# A nanobody against the ATP synthase epsilon chain

The target was the ATP synthase epsilon chain from unclassified Actinomycetales: MAGKTLRVDVVSPTGVVWSGEASQVTVPSEAGSLGVLPGREPVLAVLKEGDVRVFAGGGSQDLPISGGFVSVDDDVVTVVTSDPTTLAEFAADQAAATEEA

The starting nanobody, numbered sequentially along its chain: QVQLQESGGGLVQSGGSLRLSCAASRNISIFRRMGWYRQAPGNQRELVASINSAGGIKYVDSVKGRFTISRDIAENTVYLQMNSLNPEDTAVYYCKGEERVLGFAISYWGKGTQVTVSS

Folding the sequences together gives this model.
Amino acid sequence: MAGKTLRVDVVSPTGVVWSGEASQVTVPSEAGSLGVLPGREPVLAVLKEGDVRVFAGGGSQDLPISGGFVSVDDDVVTVVTSDPTTLAEFAADQAAATEEA
Amino acid sequence: QVQLQESGGGLVQSGGSLRLSCAASRNISIFRRMGWYRQAPGNQRELVASINSAGGIKYVDSVKGRFTISRDIAENTVYLQMNSLNPEDTAVYYCKGEERVLGFAISYWGKGTQVTVSS
């Protein structure tokens, strides 16, 4: 556990959305939430709409995706996704803009 | 990658005050929005207060007039001043930061800090 990490890349057609090391990643597979720890056997899974959660140090990062796939091999986790959840993201951006003083 | 770390929680008597701090490992100006959320046992995590990049502020109704969110960009820190605390404010308080990368909204969460208000 201590000293073992995953290398995580989340990529879209336009570039790398997030990259870094993690102690655990959770992805929204079609069969349900799939947790990945260091030392996992290779896996390739189809992802549905949901959150990719990355745990590093004491905190976490949440990245909503519209779907895609995940490849895990040799402690490297690659999530390939397309566009973000665009309507929800657009509404959130508009709300943030209108909060200006 | 950004790390957020909360501090300042603890045990306080009803009517008392606490000041929470959220220190970020990088310049907080990268966040479109930062804020404080809380989660009491058996409840979902709820927004308490937020501050956007332009300084716009939002509070949940139950804390208006008692809590004040602020930030110090030079220190990469966001604060929550909590006055007139009551037992219903007891919860784990979380700091959240949100940035946008290539159209994705990435949320960063700290570990949380416990606030306990005794009657």

All structures and binding changes described here were computed, not measured.

## Along CDR3

The first variant, L102W+S107P, was predicted to be severely damaging. In the template, meaning the best design so far, L102 lay against target G15 and V17, and S107 formed a backbone hydrogen bond with target D62. The variant had no reliable pose. Tryptophan may have been too bulky, and proline cannot donate a backbone hydrogen bond, but their effects were not separated.

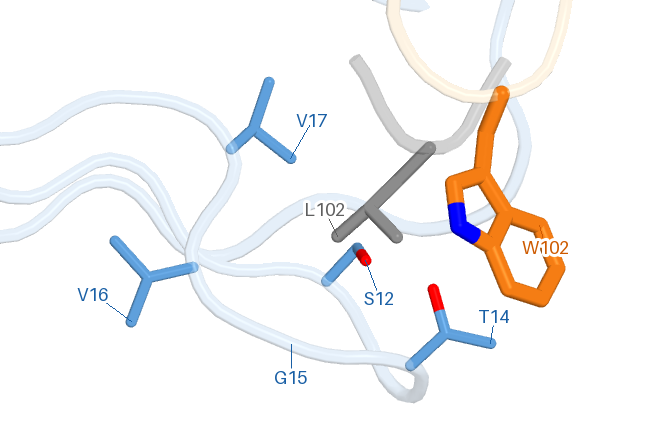
L102W laid onto the template's pose near target G15 and V17, with the old side chain gray, the new one orange and target residues blue. In every panel, a dashed line is a polar contact in that particular model; the description keeps to bonds found in a majority of the models.

R33L+F104M was predicted to be damaging. In CDR1, R33 had only grazed target A96 and E99, and leucine made no lasting contact. In CDR3, F104 had nestled among target S12, V17, L63, T81 and P84. Methionine kept V17 and L63 and added P64, but lost the rest.

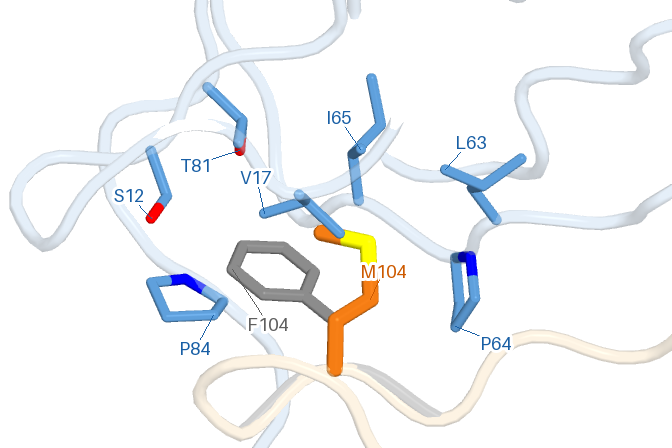
F104M among target S12, V17, L63, T81 and P84.

G103R was tolerated in the prediction, with no real change. Glycine had scarcely reached target P84, whereas arginine rested on D83 and P84 without forming a salt bridge. There seemed to be room for a long side chain, but the template stayed unchanged.

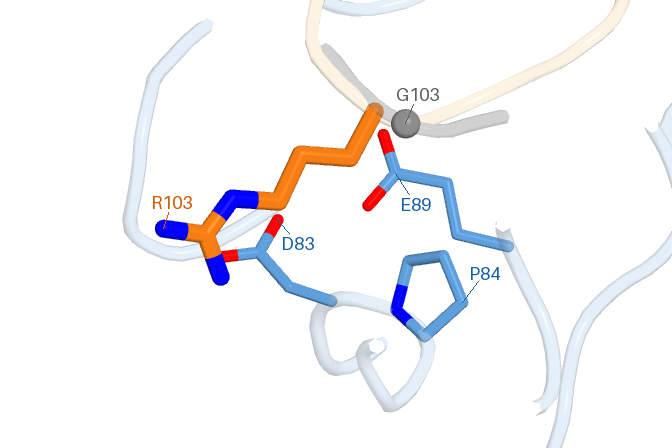
G103R near target D83, P84 and E89.

The prediction for R100D+I106V was damaging. R100 had formed a salt bridge with target D93, which aspartate, carrying the same charge as D93, could not replace. Shortening I106 to valine kept target L63 but gave up W18. The pose shifted, and either loss could have contributed.

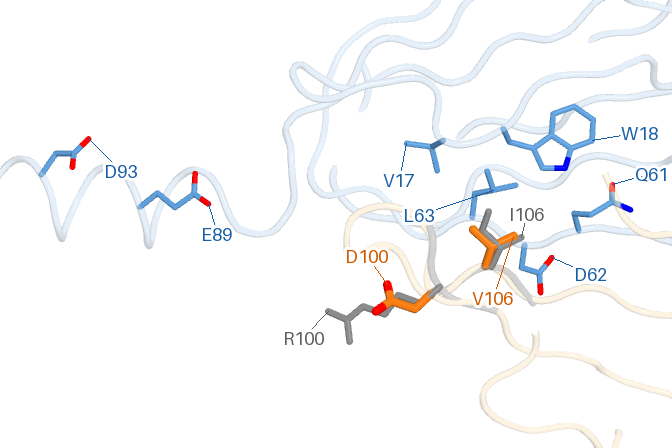
R100D+I106V with target W18, L63, E89 and D93.

## CDR2 and the target's tail

G56Q+I57D was predicted to be tolerated, leaving things much as they were. G56 had merely brushed target A101, while I57 and both replacements had no persistent partner. These CDR2 positions appeared to lie outside the working interface, and neither mutation was kept.

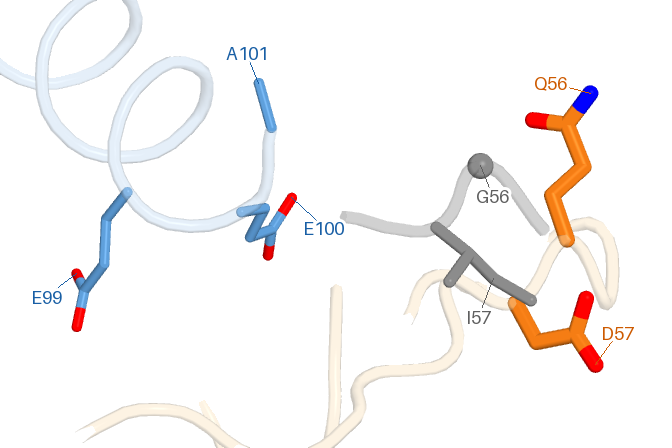
G56Q+I57D near target E99, E100 and A101.

N52E+G103W came out as damaging in the model. Glutamate lost the hydrogen bond from N52 to the backbone of target E99 and brought negative charge toward an acidic tail. W103 rested on target D83 and P84, as the tolerated arginine had. That cast some suspicion on N52E, although tryptophan could not be cleared.

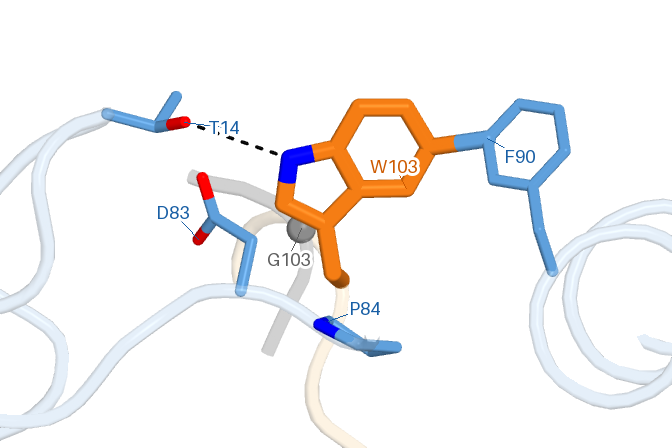
G103W beside target D83 and P84.

## The middle of CDR3

Taken alone, F104M was predicted to be damaging. Methionine touched target V17, L63, P64 and P84, but lost S12 and T81. A flexible chain probably filled this site less well than a broad, rigid ring. The earlier setback with R33L+F104M therefore did not require any harm from R33L.

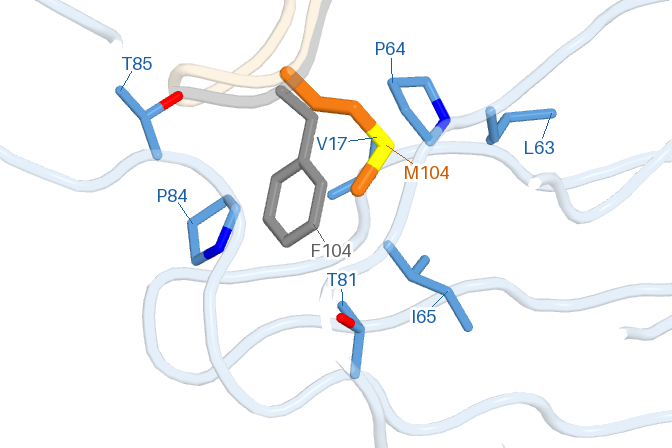
F104M with target V17, L63, P64, T81 and P84.

For V101I+A105Y, the predicted effect was severely damaging. V101 had packed against target V17, while A105 had only skimmed D62, L63 and P64. Both side chains grew, but with no dependable pose, the contacts could not show which was responsible.

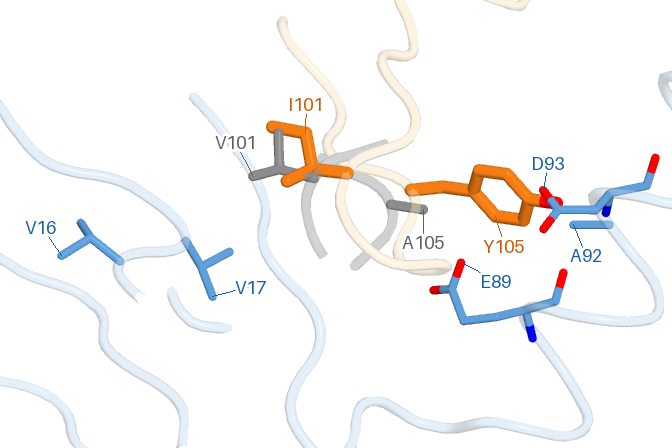
V101I+A105Y laid onto the template's pose near target V17, A92 and D93.

V101W by itself was also predicted to be severely damaging. A compact contact with target V17 gave way to a complex that could not be placed with confidence. The likely lesson was that position 101 had little spare room, which would fit the isoleucine result too.

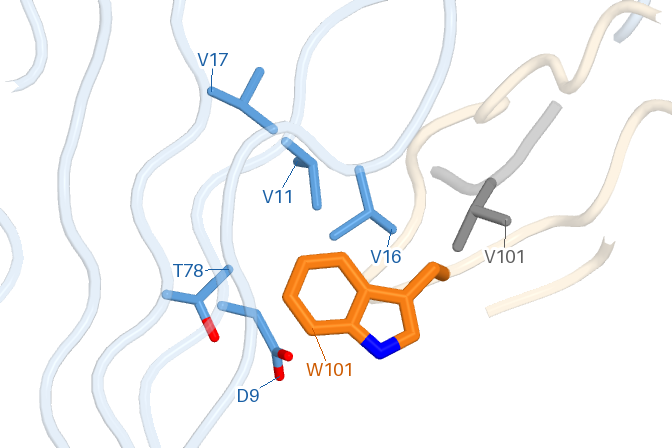
V101W near target V11, V16 and V17.

## CDR3 and the target's acidic residues

G103R+S107R was predicted to be advantageous. R107 preserved the backbone hydrogen bond with target D62 and added salt bridges to D51 and D62, beyond what serine could offer. R103 again rested on target D83 and P84, but now also formed a salt bridge with E89 and hydrogen bonds to T86 and the P84 backbone. Binder R100 reached E89 as well.

Since G103R alone had changed little, the gain probably came from S107R or from the two acting together. This variant became the template.

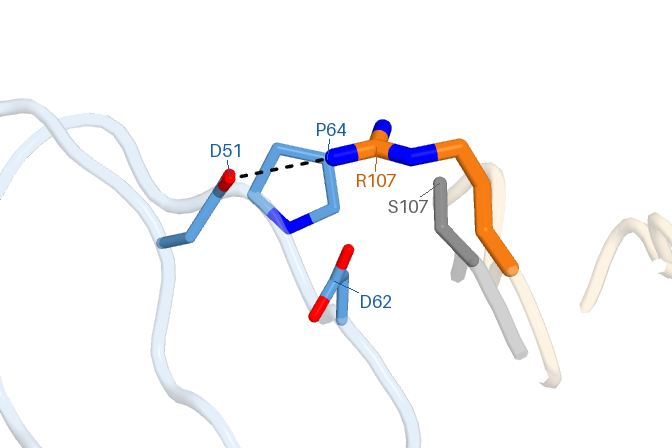
S107R beside target D51, D62 and P64.

Reversing the charge with R107E was severely damaging, according to the prediction. Arginine had paired with target D51 and D62, whereas the glutamate variant found no convincing pose. Repulsion between neighboring carboxylates was a plausible cause.

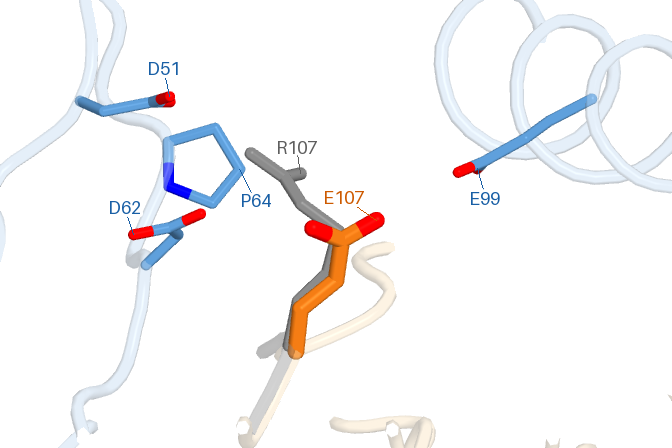
R107E laid onto the template's pose near target D51 and D62.

R107D was predicted to be damaging, though less drastically. Aspartate retained the backbone hydrogen bond with target D62 but lost both salt bridges and the packing against D62. Together, the two acidic replacements suggested that side-chain charge mattered here, beyond the backbone pairing.

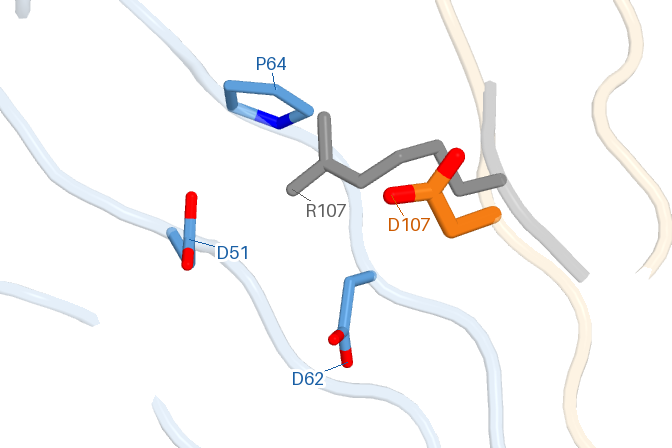
R107D facing target D51, D62 and P64.

## CDR3 between the target's strands and helix

F104L+Y108W was predicted to be severely damaging. In this template, F104 lay among target S12, V17, T81, D83 and P84, and Y108 leaned on Q61. No trustworthy pose remained. Losing the phenylalanine ring echoed F104M, but the larger residue at 108 may have shared the blame.

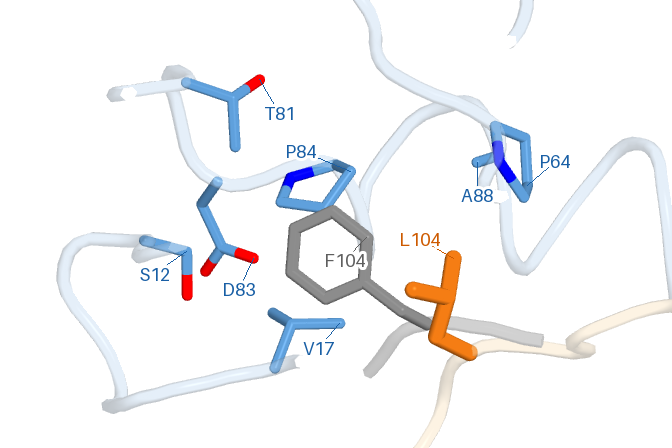
F104L among target S12, V17, T81 and P84.

The model predicted E98L+Y108N to be advantageous. E98 had lacked a steady partner, whereas leucine settled against A96 on the target helix and removed a negative charge near an acidic surface. N108 kept tyrosine's contact with target Q61 and added a hydrogen bond to it, as did the backbone of binder V2. Neither mutation was tested alone, and both entered the template.

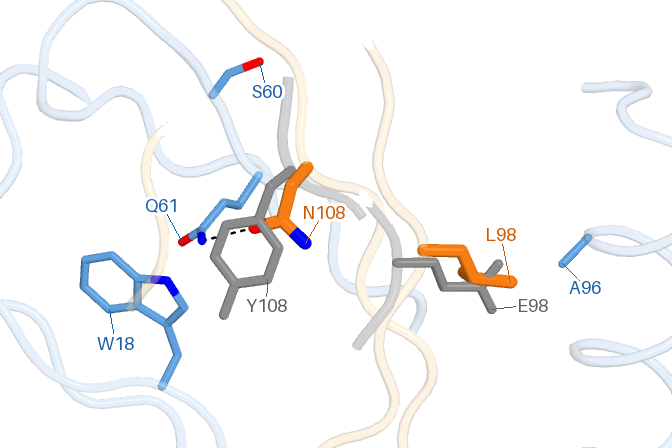
E98L+Y108N with target Q61 and A96.

A105W was predicted to be advantageous. Alanine had hardly engaged target D62, L63 and P64. Tryptophan instead reached the helix, covering A92 and A96 and hydrogen bonding to D93. Small alanines leave room for a flat ring, and the indole NH suits a carboxylate, which may explain the gain.

Elsewhere, binder R33, S50 and K96 gained hydrogen bonds to target A96, E99 and A101, respectively, while N108 lost its bond to Q61. A105W joined the template. The earlier tyrosine here had come with V101I in a different template, so it had not ruled out aromatic residues.

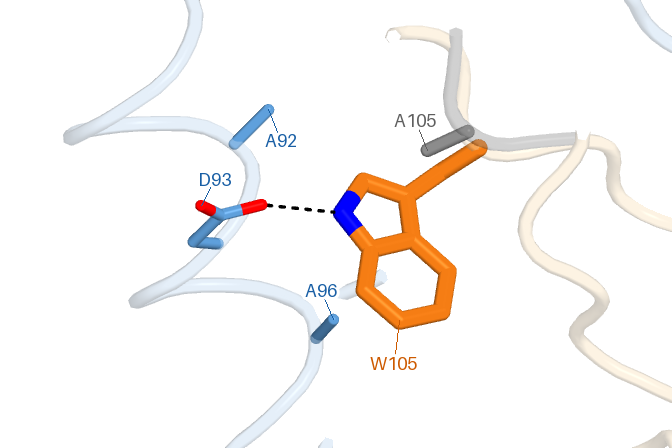
A105W beside target A92, D93 and A96.

## Around the target's helix and tail

K96E+R103H was predicted to be severely damaging. Glutamate lost the hydrogen bond from binder K96 to the backbone of target A101. Histidine, shorter than arginine and mostly uncharged, lost the salt bridge with target E89 and only grazed P84. The pose moved, and binder R33 and S50 lost their holds on target A96 and E99. Both mutations removed positive charge, but their shares of the damage remained unknown.

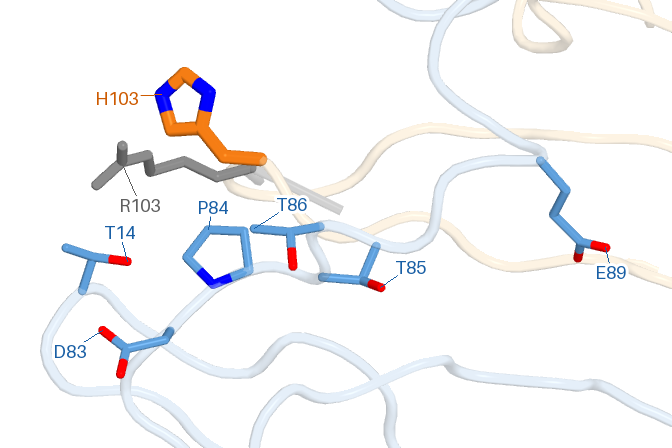
R103H near target D83, P84 and E89.

S50D, in CDR2, was predicted to be tolerated, with no clear difference. Serine's hydrogen bond to target E99 dwindled to a marginal contact, and binder R33 lost its bond to the A96 backbone. A new salt bridge between binder R103 and target D83 may have compensated. The mutation was not carried forward.

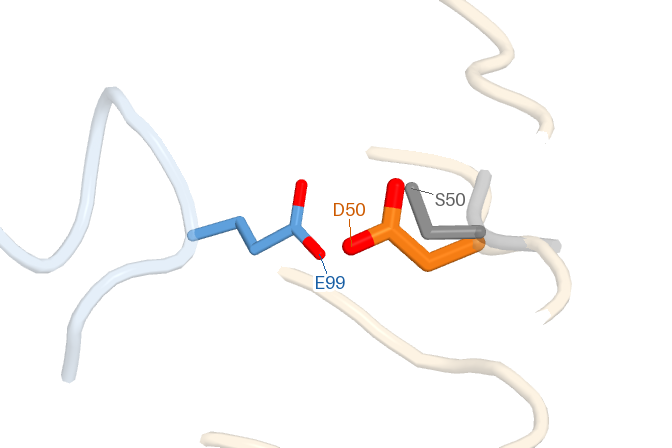
S50D beside target E99.

## The interface as a whole

The best design combined E98L, G103R, A105W, S107R and Y108N, and its predicted binding was far better than that of the starting nanobody: QVQLQESGGGLVQSGGSLRLSCAASRNISIFRRMGWYRQAPGNQRELVASINSAGGIKYVDSVKGRFTISRDIAENTVYLQMNSLNPEDTAVYYCKGLERVLRFWIRNWGKGTQVTVSS

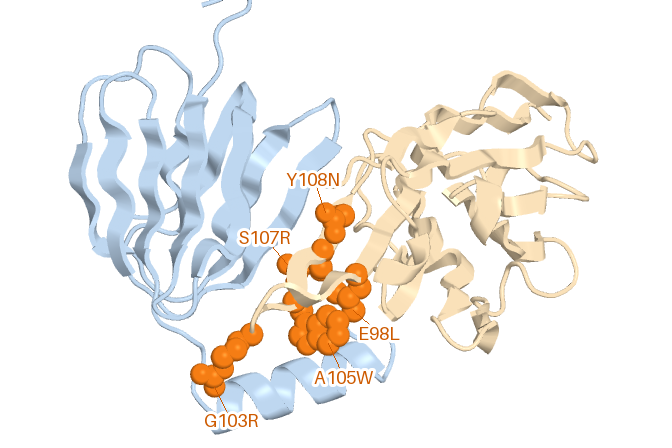
The whole final complex, with the target pale blue, the binder pale orange and side chains that differ from the start as orange spheres.

The predictions favored a binder whose CDR3 paired a fitted hydrophobic center with positive charges around it. At the center, they favored compact V101 against target V17 and the F104 ring among S12, V17, T81 and P84. L102 and I106 supplied aliphatic packing alongside, though neither was changed alone. Toward the target helix, W105 was favored over alanine, with L98 beside it on A96.

Around that center, the favored arrangement had arginine at 107 for target D51 and D62, at 103 for E89, and at 100 for E89 and D93. The backbones of binder R107 and W109 paired with target D62 and S60, while K96 held the tail.

The clearest things to avoid, by these predictions, were an acid at 107, tryptophan at 101 and methionine at 104. Acids at 52, 96 and 100 and proline at 107 were suspect only from combined mutations. Aspartate was tolerated at 50 and 57, so the predicted penalty for negative charge depended on where it sat.